Editing an antibody against a Rap1a domain protein

The binder covered a short loop rich in serine, along with nearby helical surfaces, on a Rap1a immunity protein domain-containing protein from Gammaproteobacteria. It was an antibody Fv, numbered here sequentially along VH and VL. All structures and binding effects were calculated, and none was measured.

Target: MKIIYICILFFLAWGSATGKDDADTTQPIFPQQLTARDLLTYCSSSSLTDLGRKRQSYCSGFISGVEETIRLPSHASSQAVAMKICVPEGVTSRSLAKAYTQHARRSDTNLAQPAAQIVVEALSKSYQCQQ

Starting design: VH: EVQLVESGGGLVKPGGSLKLSCAASGFTFSSYDMSWVRQTPEKRLEWVAMINPSGSTKYYPDSVKGRFTISRDNAKNTLYLQMSSLRSEDTAMYYCARFDQVKGLDYWGQGTLVTVSA VL: DIQMTQSPASQSASLGESVTITCLASQTVDDRVAWYQQKPGKSPQLLIYAANNLADGVPSRFSGSGSGTKFSFKISSLQAEDFVSYYCQQDWGGSLTFGGGTKLEIK

Backbone model:
Amino acid sequence: MKIIYICILFFLAWGSATGKDDADTTQPIFPQQLTARDLLTYCSSSSLTDLGRKRQSYCSGFISGVEETIRLPSHASSQAVAMKICVPEGVTSRSLAKAYTQHARRSDTNLAQPAAQIVVEALSKSYQCQQ
Amino acid sequence: EVQLVESGGGLVKPGGSLKLSCAASGFTFSSYDMSWVRQTPEKRLEWVAMINPSGSTKYYPDSVKGRFTISRDNAKNTLYLQMSSLRSEDTAMYYCARFDQVKGLDYWGQGTLVTVSA
Amino acid sequence: DIQMTQSPASQSASLGESVTITCLASQTVDDRVAWYQQKPGKSPQLLIYAANNLADGVPSRFSGSGSGTKFSFKISSLQAEDFVSYYCQQDWGGSLTFGGGTKLEIK
């Protein structure tokens, strides 16, 4: 709702413009939000070295966390169904990561957006529900 | 303006030792994995060593394991390759290269020639 | 180690033509294949990374494709400076390995 937006927009406006509002050290530091570009970098890292393997694990964990969240029963009735995302049993975290990187590399994908948003977009394109 | 400049190559007899150096500039050296790659006279490219940013983890192919040691001095922005028990098949141009986790070996030096001959 | 079998070893072509070079990996390397150009007397230079991404400053006539075990590198509309050597490379496994190279010669 629009009015709920106003209460939450106060919160979101800090998230977006923020850099904003100020360099005052007495203000709370908001959690840094991972961008789709950051996640793409981690999902695209080599598995040859320890650093690359850590980034690959972060990628898998992040995407799996998003997928599990949209499947929650309280979300499944309102969120997953509305998004028409149906990830089949047996799909691996590597397959989810490939769905993400394929989508994120498209020239029309906005990599400045939050990573979770672009993960959801990627899953909606790769794992449409049958209806 | 990433620059990598190798030195220390030369002529050495079989069984000998040689230490190569690579001076790095134009990037934060201590944040990158670094590698040595060699090119044989037959123009084949062969990876010979990799080292993580802190220097705590080192990787080698079996062909040089136990004979070559990669190291780094992050205070001096310098990469090293200590070669020992050298063989004629180690004759090659040795390149220093930066390893980026996404792009791989994205910057190479000009190389230093090592010739192992009786 | 993962072997990279690059073909052909040499290729002749004329200016303005297109050429395709192939690398076969002995096991899956996901998309972790890079392509390098090497001019005579110079070190290799990165052209393509992660199978199909152009490195910064690389002309769009260069392209790459493939995943898993089969990878292709294409040069469209060949220019005089393109008649040099090319190498594929994988960095997915426990080692870093290169293909045998392809020398591109002007016909």
């Amino acid at each position: 709702m629009k009015i709920i937006y106003i209460c939450i927009l106060f919160f979101l406006a800090w998230g977006s413009a923020t850099g904003k509002d100020d360099a005052d050290t007495t203000q709370p530091i908001f959690p840094q939000q991972l961008t789709a570009r950051d996640l793409l970098t981690y999902c695209s890292s080599s598995s040859l070295t320890d650093l690359g393997r850590k980034r690959q694990s972060y990628c898998s964990g992040f995407i799996s966390g998003v997928e599990e969240t949209i499947r929650l029963p309280s979300h499944a009735s309102s969120q997953a169904v509305a998004m028409k995302i149906c990830v089949p049993e047996g799909v691996t975290s590597r397959s989810l990561a490939k769905a993400y990187t394929q989508h994120a590399r498209r020239s029309d994908t906005n990599l400045a957006q939050p990573a979770a948003q672009i993960v959801v977009e990627a899953l909606s394109k790769s794992y449409q529900c049958q209806q | 303006e990433v620059q990598l400049v190798e030195s220390g190559g030369g002529l050495v007899k079989p069984g000998g030792s040689l230490k190569l150096s690579c001076a790095a500039s134009g990037f934060t050296f201590s944040s990158y994995d670094m590698s040595w790659v060699r090119q044989t006279p037959e123009k084949r490219l062969e990876w010979v060593a990799m080292i993580n940013p802190s220097g705590s983890t080192k990787y080698y192919p079996d062909s040089v394991k136990g004979r070559f040691t990669i190291s780094r001095d992050n205070a001096k922005n310098t990469l090293y390759l200590q070669m020992s028990s050298l063989r004629s098949e180690d004759t090659a141009m040795y390149y220093c290269a930066r390893f980026d986790q996404v792009k791989g070996l994205d910057y190479w030096g000009q190389g230093t020639l090592v010739t192992v001959s009786a | 180690d993962i072997q990279m079998t690059q073909s052909p070893a040499s290729q002749s072509a004329s200016l303005g033509e297109s050429v395709t070079i192939t690398c076969l990996a002995s096991q899956t390397v996901d998309d972790r294949v890079a392509w390098y150009q090497q001019k005579p007397g110079k070190s290799p230079q990165l052209l393509i990374y992660a199978a199909n991404n152009l490195a910064d400053g690389v002309p769009s006539r260069f392209s790459g494709s493939g995943s898993g075990t089969k990878f292709s590198f294409k040069i469209s509309s060949l220019q005089a400076e393109d008649f040099v050597s090319y190498y594929c490379q994988q960095d997915w496994g426990g080692s870093l390995t290169f293909g045998g190279g392809t020398k591109l010669e002007i016909k």

Each trial was built on and compared with the best design so far, called the working design.

1. With VL p.Asp31Gly and p.Asn53Tyr, predicted affinity fell. Tyr53 rested against target Arg105, which asparagine had only grazed, but Gly31 gave up the salt bridge to that arginine. The new packing may not have repaid the lost charge pairing.

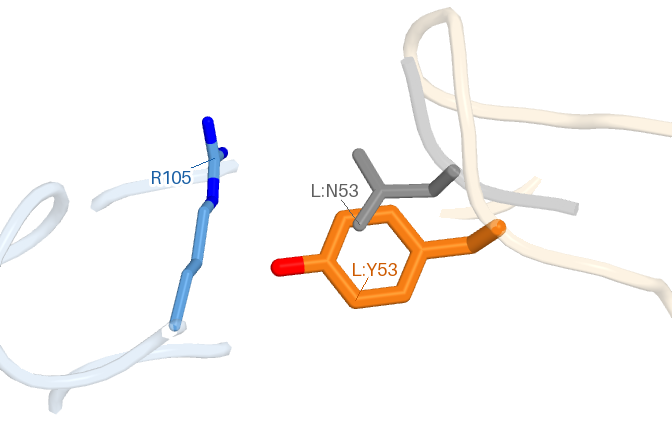
VL p.Asn53Tyr beside target Arg105, with the old side chain gray, the new one orange and the target blue. Only one of the repeated predictions is pictured each time, with dashes for its possible hydrogen bonds; only those that persist from model to model count as bonds in the text.

2. VL p.Asp30Glu and p.Trp92Tyr came out about level in the prediction, and were not kept. Glu30 retained the salt bridge to target Arg94 but not to Lys98. Tyr92 only brushed target Ser47, where tryptophan had packed and made a backbone hydrogen bond. These losses carried little apparent cost.

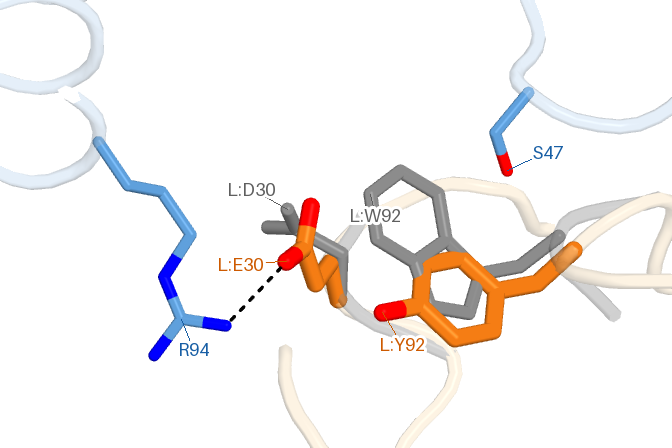
VL p.Trp92Tyr and p.Asp30Glu near target Ser47 and Arg94.

3. The predicted effect of VH p.Phe99Glu with VL p.Gly93Val was strongly negative. No reliable pose emerged. Phe99 had lain against target Ser46 and Leu48, with Gly93 just touching that leucine. Burying a charge there would probably be costly, though the bulk of valine could also have contributed.

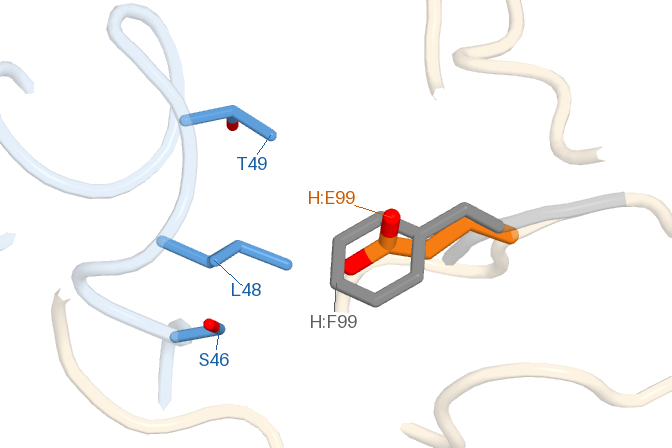
VH p.Phe99Glu laid onto the earlier pose, by target Ser46, Leu48 and Thr49.

4. VH p.Tyr59Gln and p.Phe99Trp raised predicted affinity, and became part of the working design. Trp99 kept the contacts with target Ser46 and Leu48 and added Thr49, suggesting that a broader aromatic ring suited the loop. Tyr59 had leaned on Thr49 and hydrogen-bonded to the target's Asp50 backbone; Gln59 bonded to the Leu48 backbone instead. Neither edit was tested alone.

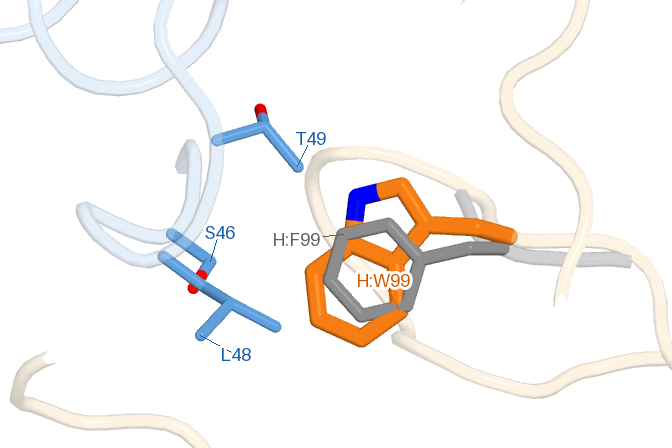
VH p.Phe99Trp with target Ser46, Leu48 and Thr49.

5. After VH p.Asp33Thr and p.Gln101Trp, the modelled interaction became much weaker. The complex could not be placed with confidence. Asp33 had sat against target Thr49, while Gln101 had hydrogen-bonded to Thr49, paired backbone to backbone with Ser46 and packed against Leu51. A rigid indole may have been unable to replace that slim polar side chain.

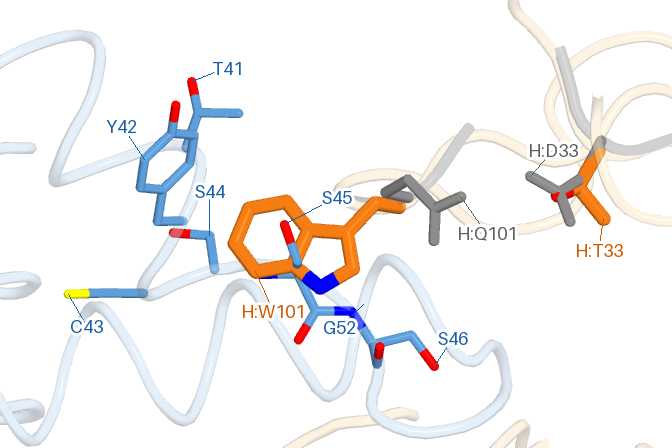
VH p.Gln101Trp and p.Asp33Thr laid onto the earlier pose, near target Ser44, Ser45, Ser46 and Gly52.

6. VL p.Asp30Gln and p.Gly93His came out behind in the prediction. Neutral Gln30 lost the salt bridges to target Arg94 and Lys98 and merely skimmed Thr101. His93 gained a hydrogen bond to target Ser47, but VH Gln101 lost its backbone bond to Ser46, and VH Val102 left Thr41 and Ser44.

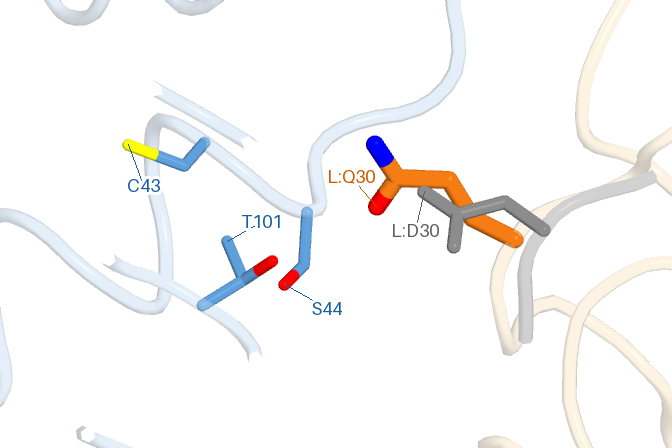
VL p.Asp30Gln near target Cys43, Ser44 and Thr101.

7. Predicted affinity dropped with VH p.Ser54Val and VL p.Gly93Ser. Position 54 made no lasting target contact either way, and Ser93 only grazed target Ser47 and Leu48. Yet the pose shifted, separating VH Trp99 from Leu48 and breaking the VH Gln101 backbone bond to Ser46. Perhaps even a small side chain at VL 93 disturbed the fit.

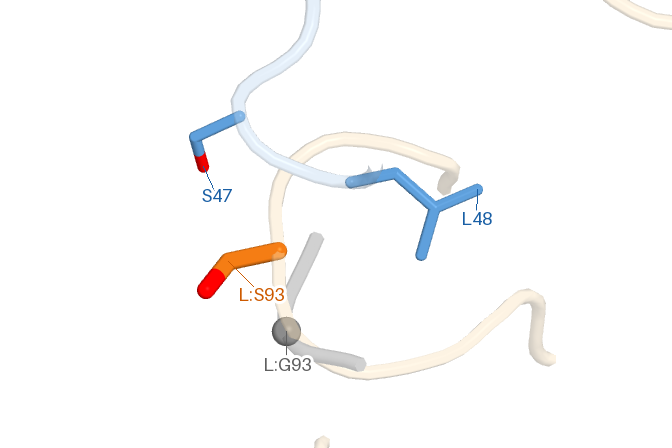
VL p.Gly93Ser beside target Ser47 and Leu48.

8. VH p.Met50Leu with VL p.Asp91His fell far behind in the prediction. There was no dependable pose to inspect. Met50 had made only slight contact with target Leu48, whereas Asp91 had hydrogen-bonded to Ser46 through both backbone and side chain. Histidine may have crowded that serine, although the leucine's share was unknown.

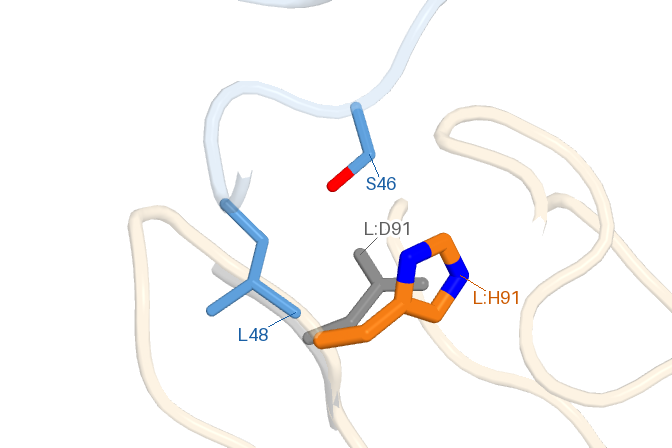
VL p.Asp91His laid onto the earlier pose, by target Ser46 and Leu48.

9. For VL p.Asp30Gly and p.Asp31Ser, predicted affinity fell steeply. The pose was left uncertain. Asp30 had paired with target Arg94 and Lys98, and Asp31 had lightly touched Arg94. Removing both acids plausibly left this loop with little attraction to the basic helix opposite.

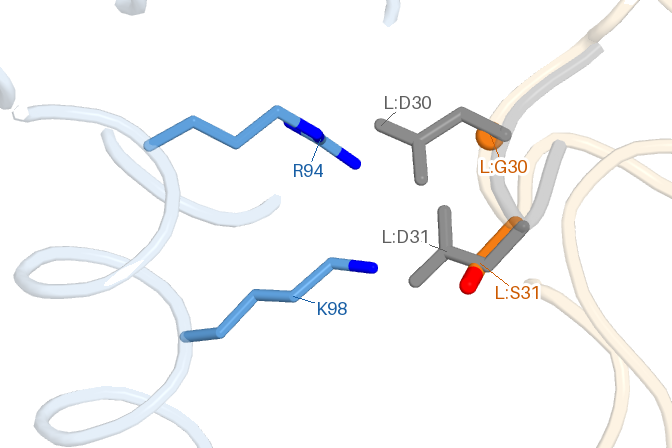
VL p.Asp30Gly and p.Asp31Ser laid onto the earlier pose, facing target Arg94 and Lys98.

10. VL p.Asp30Ala and p.Gly93Gln had a negative predicted effect. Alanine could form no salt bridge and scarcely reached target Arg94, while Gln93 brushed Ser47 and Leu48. As with histidine and serine at VL 93, VL Trp92 gained contact with target Gln56 while VH Gln101 lost its backbone bond to Ser46, hinting at a shared rearrangement.

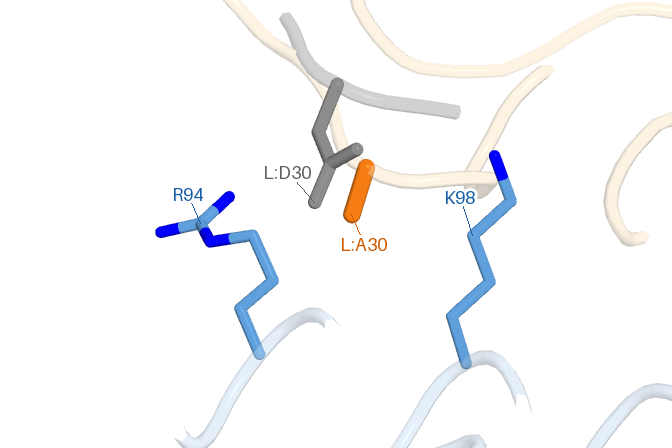
VL p.Asp30Ala opposite target Arg94 and Lys98.

11. The modelled interaction weakened sharply with VL p.Asp30Tyr and p.Leu96Tyr. No trustworthy pose was found. One tyrosine removed the charge facing target Arg94 and Lys98; the other put a larger, more polar group where Leu96 had met target Leu48. Either could have been responsible.

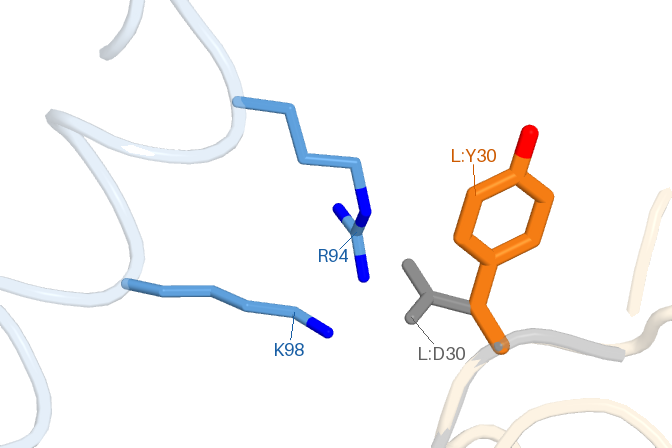
VL p.Asp30Tyr laid onto the earlier pose, by target Arg94 and Lys98.

12. VH p.Met34Ile and VL p.Ala50Leu came out ahead in the prediction, and were carried into the working design. Neither original residue had steady target contact, nor did Ile34, and Leu50 only grazed target Ser44 and Arg105. The pose shifted, however: VH Met50 settled against target Thr49, and VH Thr57 packed against and hydrogen-bonded to Asp50. VL Asp30 lost its packing on Arg94 but kept its salt bridges. The benefit was probably indirect.

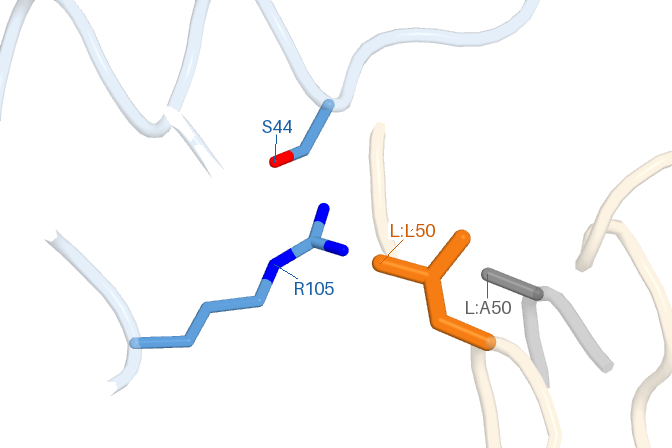
VL p.Ala50Leu near target Ser44 and Arg105.

13. VH p.Gln101Tyr and VL p.Arg32Asn lowered predicted affinity greatly. The model gave no convincing pose. Gln101 had hydrogen-bonded to target Ser46, Thr49 and Gly52, and Arg32 had reached the Ser44 backbone while lying against Ser46. Tyrosine was perhaps too bulky, like tryptophan earlier, and asparagine too short.

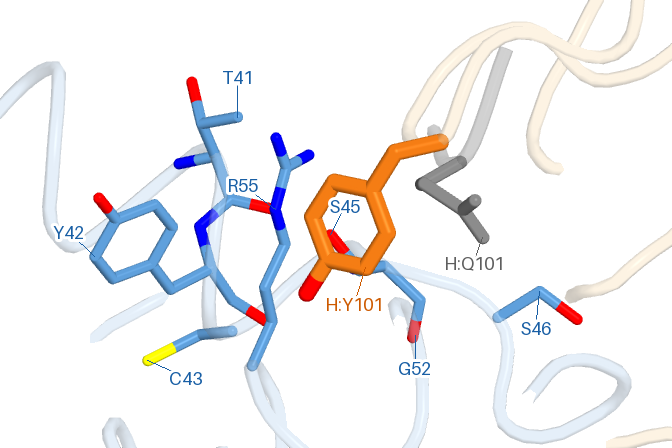
VH p.Gln101Tyr laid onto the earlier pose, near target Ser45, Ser46, Gly52 and Arg55.

14. With VH p.Met50His and VL p.Leu96Ser, the predicted effect was heavily negative. His50 packed against target Leu48 where methionine had met Thr49, and Ser96 largely gave up leucine's contact with Leu48. In the shifted pose, VH Trp99 also left Leu48. VL Asp30 gained a salt bridge to target Arg105, which apparently could not offset poorer hydrophobic packing.

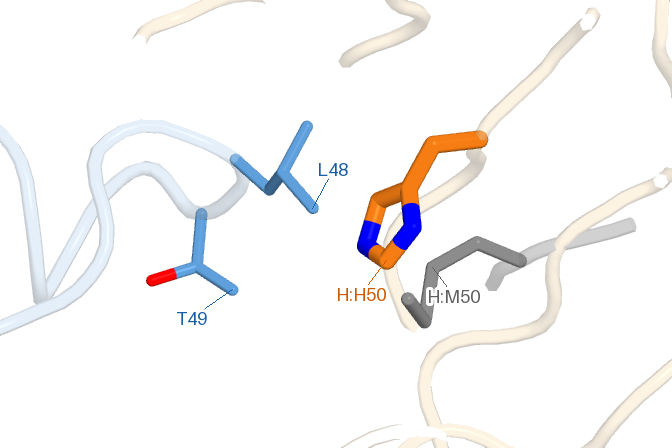
VH p.Met50His beside target Leu48 and Thr49.

15. VL p.Asp30Glu and p.Gly94Gln left predicted affinity essentially unchanged, so the working design stood. Glu30 again paired with target Arg94 but not Lys98, and Gln94, like glycine, only skimmed Leu48. Keeping a negative charge at VL 30 seemed to matter more than side-chain length.

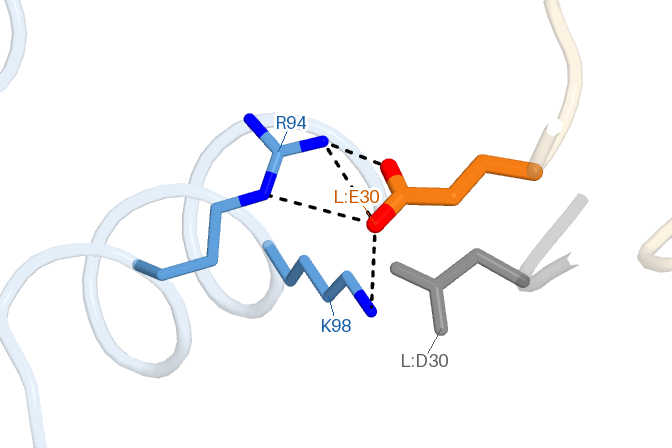
VL p.Asp30Glu facing target Arg94 and Lys98.

The best design came from trial 12 and carried VH p.Met34Ile, p.Tyr59Gln and p.Phe99Trp with VL p.Ala50Leu. It finished far ahead of the start in the prediction, with a confidently modelled interface.

Final design: VH: EVQLVESGGGLVKPGGSLKLSCAASGFTFSSYDISWVRQTPEKRLEWVAMINPSGSTKQYPDSVKGRFTISRDNAKNTLYLQMSSLRSEDTAMYYCARWDQVKGLDYWGQGTLVTVSA VL: DIQMTQSPASQSASLGESVTITCLASQTVDDRVAWYQQKPGKSPQLLIYLANNLADGVPSRFSGSGSGTKFSFKISSLQAEDFVSYYCQQDWGGSLTFGGGTKLEIK

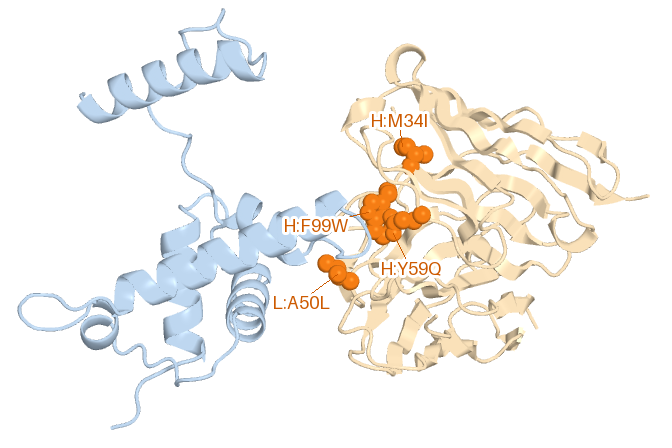
The final complex, with the target pale blue, the binder pale orange and side chains that differ from the start as orange spheres.

The predictions favored a binder that closely followed the target loop from Ser45 to Thr49, although paired edits left individual contributions uncertain. Around target Leu48 and Thr49, they favored an aromatic at VH 99, with tryptophan in the best design, and nonpolar support from VH Met50 and VL Leu96. Hydrogen bonds to the loop and its flanks came from VH Thr57, Gln59 and Gln101 and VL Arg32 and Asp91. The basic helix was best met by acids: aspartate or glutamate at VL 30 for Arg94, and aspartate at VL 31 for Arg105. The changes to avoid, on these predictions, were removing those acids, putting a charge at VH 99 or an aromatic at VH 101, replacing VH Met50, VL Asp91 or VL Leu96, and adding a side chain at VL Gly93.